The target is a bacterial endonuclease: MWYVYVLQSLKNQNWFYKGSTPDLKRRFIQHSSGEVQSTKAYLPVRLVYYESYLTEKSARLRESNIKKSGSVWKPLMDRIKNSLLT

The starting binder is a nanobody, numbered sequentially along its chain: EVQLVESGGRLVRTGGSLRLSCAASGFTFSTYSMGWFRQAPGKEREVVAAILYTFGVTWHADFVKGRFTISRDNAKNTVYLQMNSLKPEDTAVYYCAALRGSGIKREEFYDYWGQGTQVTVSS

All structures and binding outcomes here are predictions, with no experimental measurements behind them.

What happens when the binder takes G to N at position 103 and I to P at position 104?

Predicted binding is greatly reduced. In the starting design, both of these CDR3 residues form backbone hydrogen bonds with the backbone of target S32, and I104 also packs against that residue. The variant cannot be placed reliably. Proline lacks a backbone NH and asparagine is less flexible than glycine, so either could upset the loop.

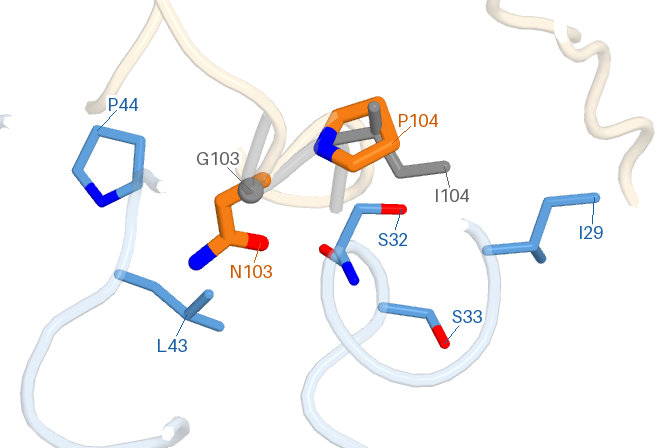
Positions 103 (G to N) and 104 (I to P) near target S32, S33 and P44, with old side chains gray, new ones orange and target residues blue. Dashes in these pictures mark polar contacts in a single prediction; the text follows the consensus of the predictions, so the two can differ.

How does G to I at position 103 fare alone?

It is strongly disfavored by the calculation. G103 hydrogen-bonds to the backbone of target S32, whereas the isoleucine variant finds no dependable binding position. A branched side chain may crowd the site or forbid a backbone shape that glycine allows.

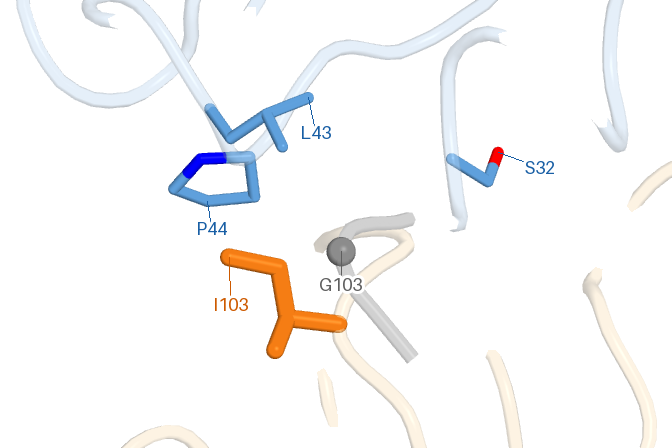
G to I at position 103, beside target S32, L43 and P44.

And G to L at position 103?

This also comes out far behind the start in the prediction. Leucine branches farther from the backbone than isoleucine, yet again no convincing complex forms, which suggests that the trouble goes beyond where the side chain branches.

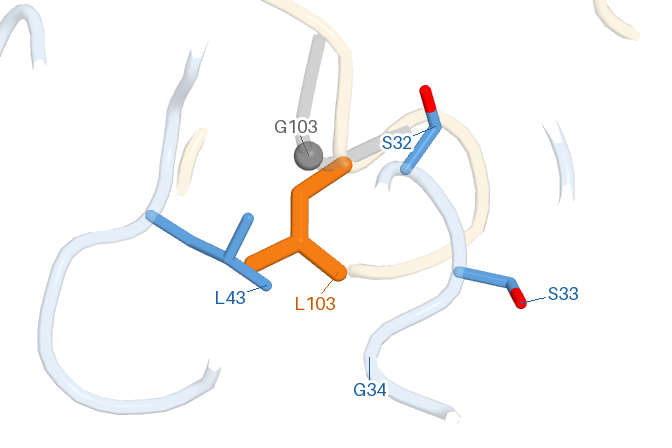
G to L at position 103, beside target S32, S33, G34 and L43.

What does S to A at position 102 do?

Predicted binding is improved, and this variant becomes the running best. Alanine gives up serine's side-chain hydrogen bonds to target S32 and V45, but keeps the packing on F28 and S32 and the backbone bond with V45. Binder F55 gains contact with target F28, and the loop's bonds to S32 rearrange. A small nonpolar group probably suits this spot beside an aromatic ring better than a hydroxyl, which must shed water to fit.

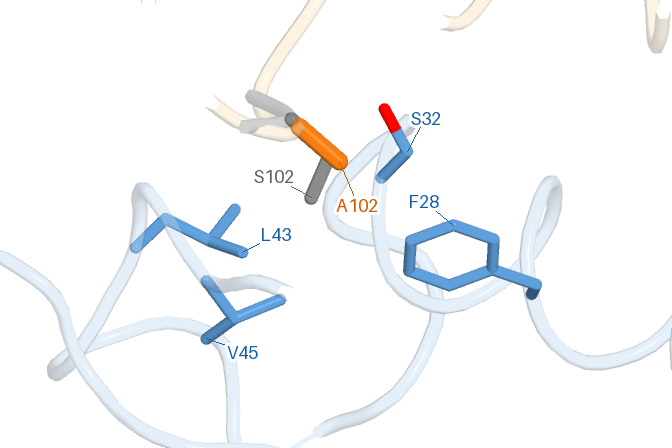
S to A at position 102, among target F28, S32, L43 and V45.

In CDR2, what follows from L to F at position 52?

The modelled interaction gets weaker. Phenylalanine touches the same target residues as leucine, F28, I29 and S32, but binder F55, W59 and I104 each lose their packing on one of them. The larger ring may hold its neighbors away from the helix.

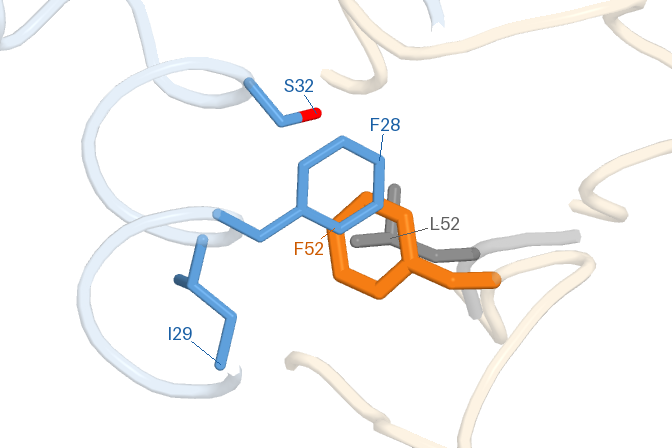
L to F at position 52, facing target F28, I29 and S32.

What about V to L at position 57?

The calculation favors it, and it joins A102 in the running best. Valine packs against target K25 and I29, while leucine lies against K25 and F28. Its extra length appears to bring a hydrophobic surface within reach of the aromatic ring.

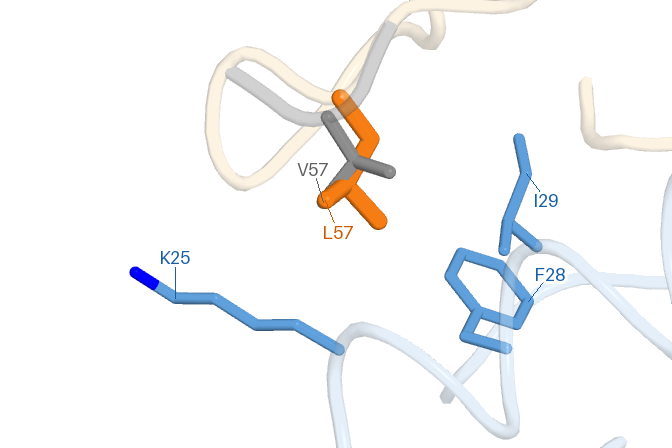
V to L at position 57, facing target K25, F28 and I29.

How do A to S at position 102 and I to W at position 104 work together?

The variant is much less likely to bind, by the model. A102 and I104 hold CDR3 against target F28, S32 and V45, and with both replaced the placement becomes uncertain. Serine is compatible with a bound pose in the starting design, so the bulky tryptophan is the likelier cause, though it is not tested alone.

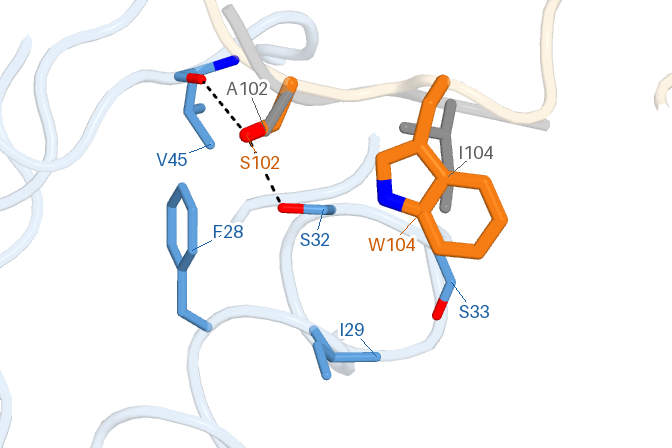
Positions 102 (A to S) and 104 (I to W), near target F28, S32, S33 and V45.

What comes of L to V at position 57 with E to A at position 107?

Predicted binding is reduced. Valine again touches target I29 in place of F28, while binder position 107 makes no lasting contact with either side chain. The result agrees with the earlier preference for L57, although an indirect effect of A107 cannot be excluded.

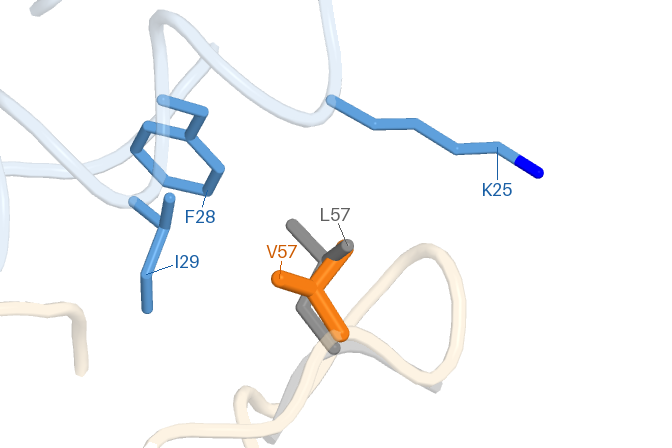
L to V at position 57, beside target K25, F28 and I29.

Where does L to Y at position 52 leave the design?

It comes out behind in the prediction. Tyrosine adds a hydrogen bond to target S32 but loses I29, and binder R100 gains contact with target L10. Meanwhile, binder I104 loses both its packing and its hydrogen bonds with S32. The new bond seems to displace more useful interactions.

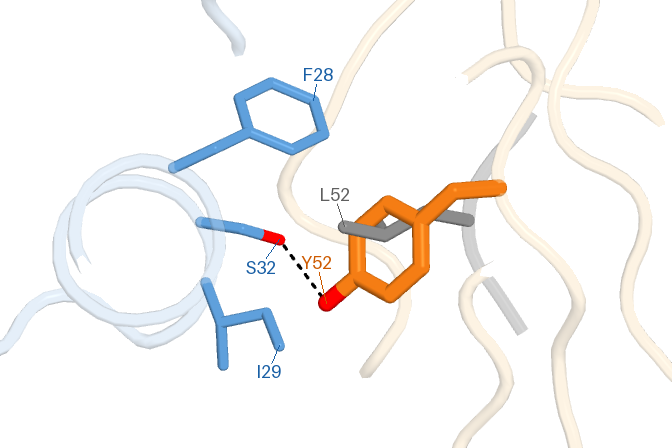
L to Y at position 52, beside target F28, I29 and S32.

What is the effect of L to Q at position 99 with F to I at position 109?

The modelled interaction gets stronger, and both substitutions are carried forward. Q99 only grazes target P44, where leucine packs, and I109 keeps phenylalanine's contacts with L43 and P44. Binder T54 now reaches target L47, I104 reaches S33, and R106 hydrogen-bonds to the backbone of K40, while binder L52 and Y53 lose some contact with the helix. The gain may come from this broader resettling, and neither substitution can be credited alone.

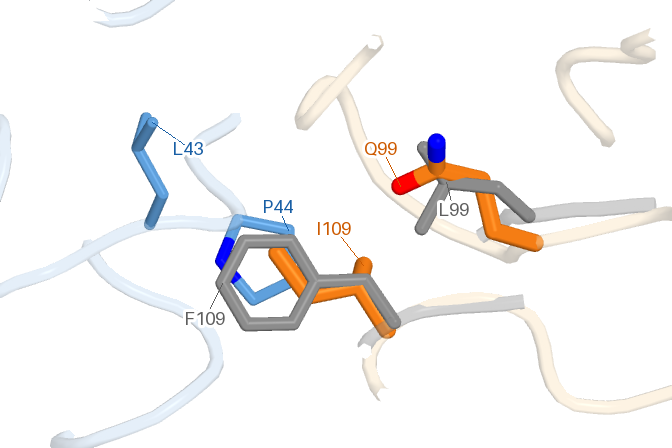
Positions 99 (L to Q) and 109 (F to I), beside target L43 and P44.

How does the binder respond to W to D at position 59 and G to M at position 103?

The pair is disfavored by the calculation. Aspartate loses tryptophan's contact with target I29, methionine rests on P44, and the binder shifts. Binder Y53 and T28 find new contacts, but T54, F55 and L57 lose their packing on target L47, Y50 and F28, respectively. The lost hydrophobic contact plausibly outweighs the additions.

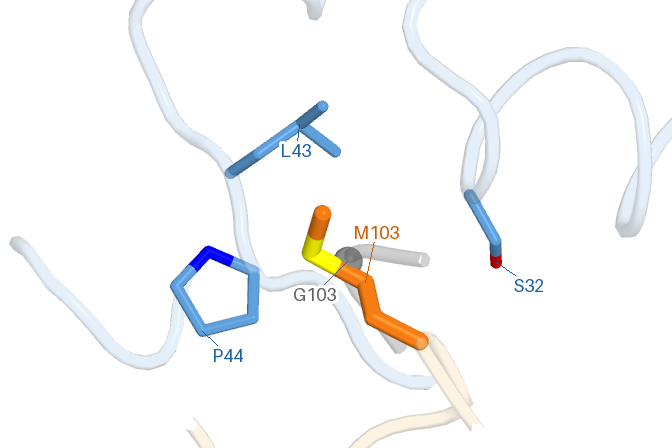
G to M at position 103, near target S32, L43 and P44.

What about K to I at position 105 with I to Y at position 109?

This variant comes out ahead in the prediction and becomes the running best. I105 packs against target S33, which lysine only brushes. Y109 keeps the contacts with target L43 and P44, though binder R106 loses its bond to K40. Closer packing at S33 or a broad ring against the target loop could explain the gain, but the two effects are not separated.

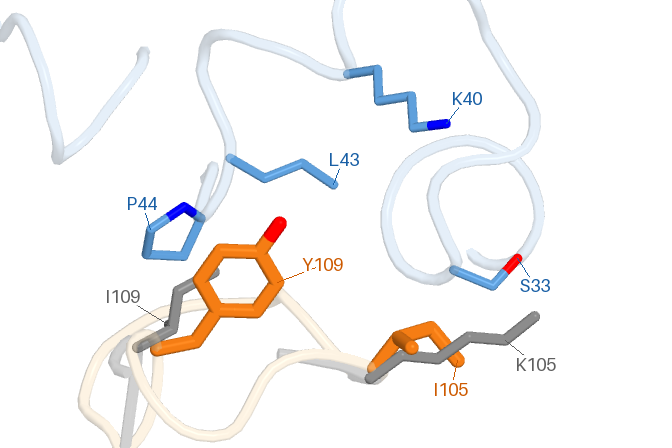
Positions 105 (K to I) and 109 (I to Y), near target S33, K40, L43 and P44.

What results from G to M at position 103 with I to H at position 105?

Predicted binding is sharply reduced. Methionine again lies on target P44, but histidine makes no steady contact where I105 meets S33. Binder Y53 gains contacts, while T54, L57 and W59 lose their packing on target L47, F28 and I29, respectively. Both M103 variants disturb CDR2 similarly, suggesting that a side chain here changes how the whole binder sits.

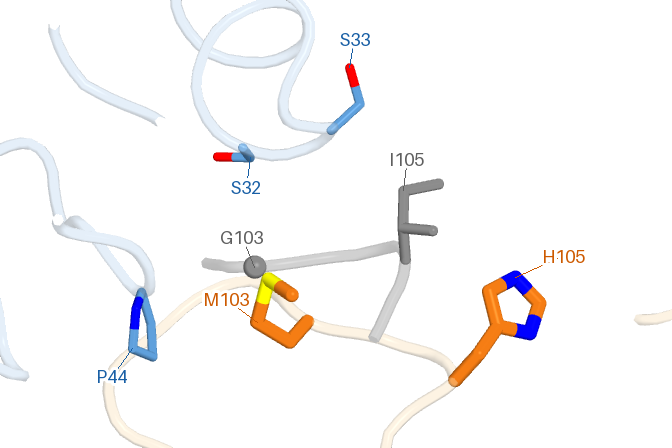
Positions 103 (G to M) and 105 (I to H), near target S32, S33 and P44.

How does A to Y at position 102 compare with the running best?

By the model, it is far less likely to bind. Alanine sits against target F28 while its backbone bonds to V45, and tyrosine yields no trustworthy pose. So close an approach between backbones probably leaves too little room for a ring.

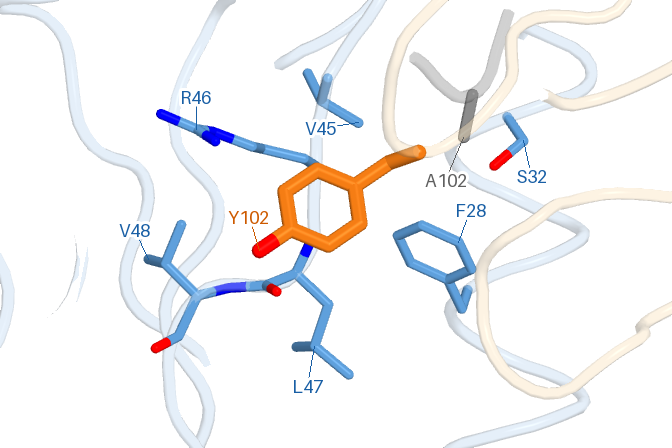
A to Y at position 102, laid onto the earlier design's pose near target F28, S32 and V45.

What happens with L to E at position 52 and L to F at position 57?

The calculation strongly disfavors the pair. Both leucines touch target F28, with L57 also covering K25 and I29 in the running best, and the variant has no well-defined placement. Burying a charge beside F28 could be costly, as could fitting a rigid ring at position 57.

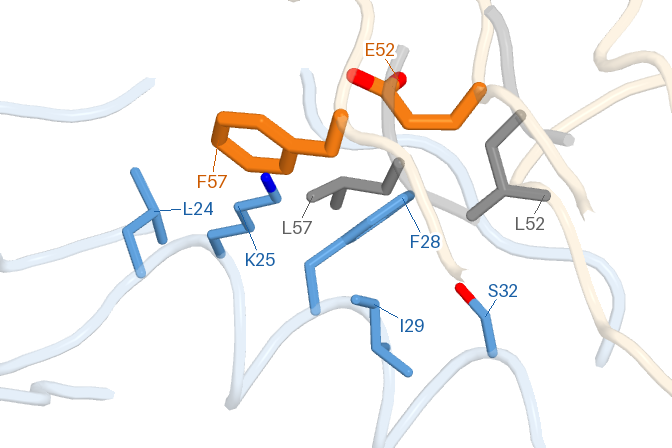
Positions 52 (L to E) and 57 (L to F), along target K25, F28, I29 and S32.

And L to P at position 52?

The modelled interaction gets much weaker. Proline touches target I29 instead of F28, and binder T54, W59 and I104 lose their contacts with target L47, I29 and S33, respectively. Its constrained backbone may distort CDR2, with effects that spread across the interface.

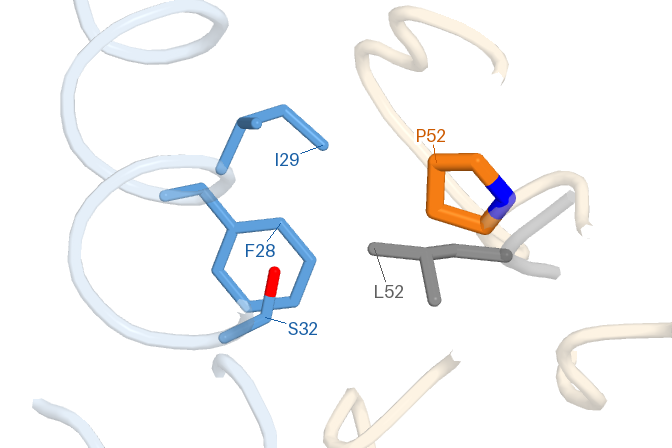
L to P at position 52, near target F28, I29 and S32.

What do T to Q at position 54 and G to K at position 101 bring?

The variant falls far behind in the prediction. T54 packs against target F28 and L47, and G101 lightly touches L10, P44 and V45. Both replacements are longer and may not fit, but without a reliable modelled complex the contacts cannot show which is responsible.

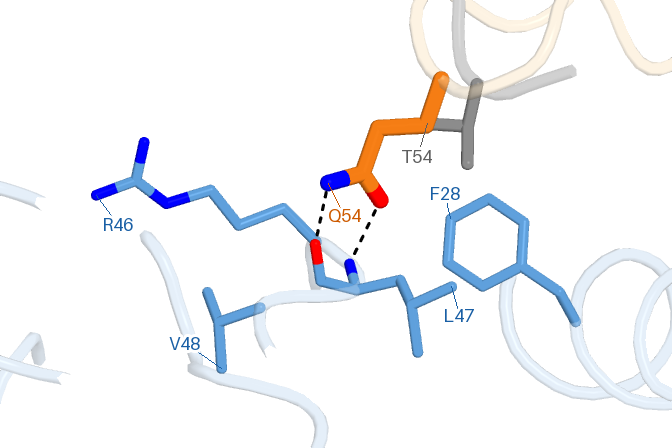
T to Q at position 54, near target F28, R46, L47 and V48.

How does A to F at position 102 fare alongside G to L at position 103?

Predicted binding is greatly reduced. The small original residues let CDR3 approach target F28 and V45, whereas this variant has no credible docking position. That matches the separate results for Y102 and L103, and points again to limited space.

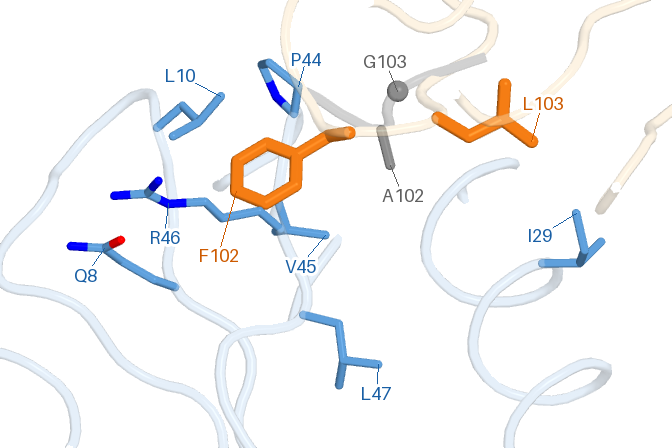
Positions 102 (A to F) and 103 (G to L), laid onto the earlier design's pose near target P44, V45 and R46.

Which design is best overall?

It is the one carrying V to L at position 57, L to Q at position 99, S to A at position 102, K to I at position 105 and F to Y at position 109. It comes out far ahead of the start in the prediction, with a confidently modelled interface.

Its sequence is: EVQLVESGGRLVRTGGSLRLSCAASGFTFSTYSMGWFRQAPGKEREVVAAILYTFGLTWHADFVKGRFTISRDNAKNTVYLQMNSLKPEDTAVYYCAAQRGAGIIREEYYDYWGQGTQVTVSS

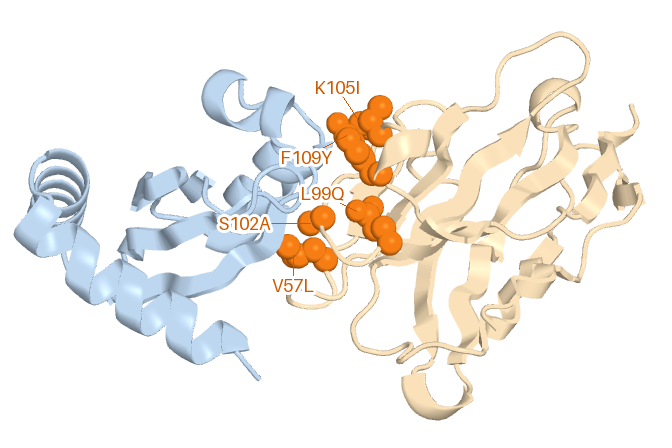
The whole final complex, with the target pale blue, the binder pale orange and side chains that differ from the start as orange spheres.

What does this target want from a binder?

The predictions favor a largely hydrophobic CDR2 against the target helix bearing K25, F28 and I29, with leucines at binder positions 52 and 57 and W59 resting on I29. Binder T54 bridges target F28 and L47, while the ring of F55 covers L24, K25, L47 and Y50.

In CDR3, they favor small residues, A102 and G103, followed by nonpolar I104 and I105. This stretch makes backbone hydrogen bonds to target V45 and S32 and packs against F28, S32 and S33. Binder Y109 covers target L43 and P44, a patch that phenylalanine and isoleucine also reach.

The calculations disfavor rings at binder position 102, aromatic residues or proline at 52, and every variant that replaces G103. Acidic residues at 52 or 59, proline or tryptophan at 104, and longer side chains at 54 or 101 also look unpromising, though each appears only alongside another substitution. An extra hydrogen bond or contact is not expected to help if it costs the surrounding packing.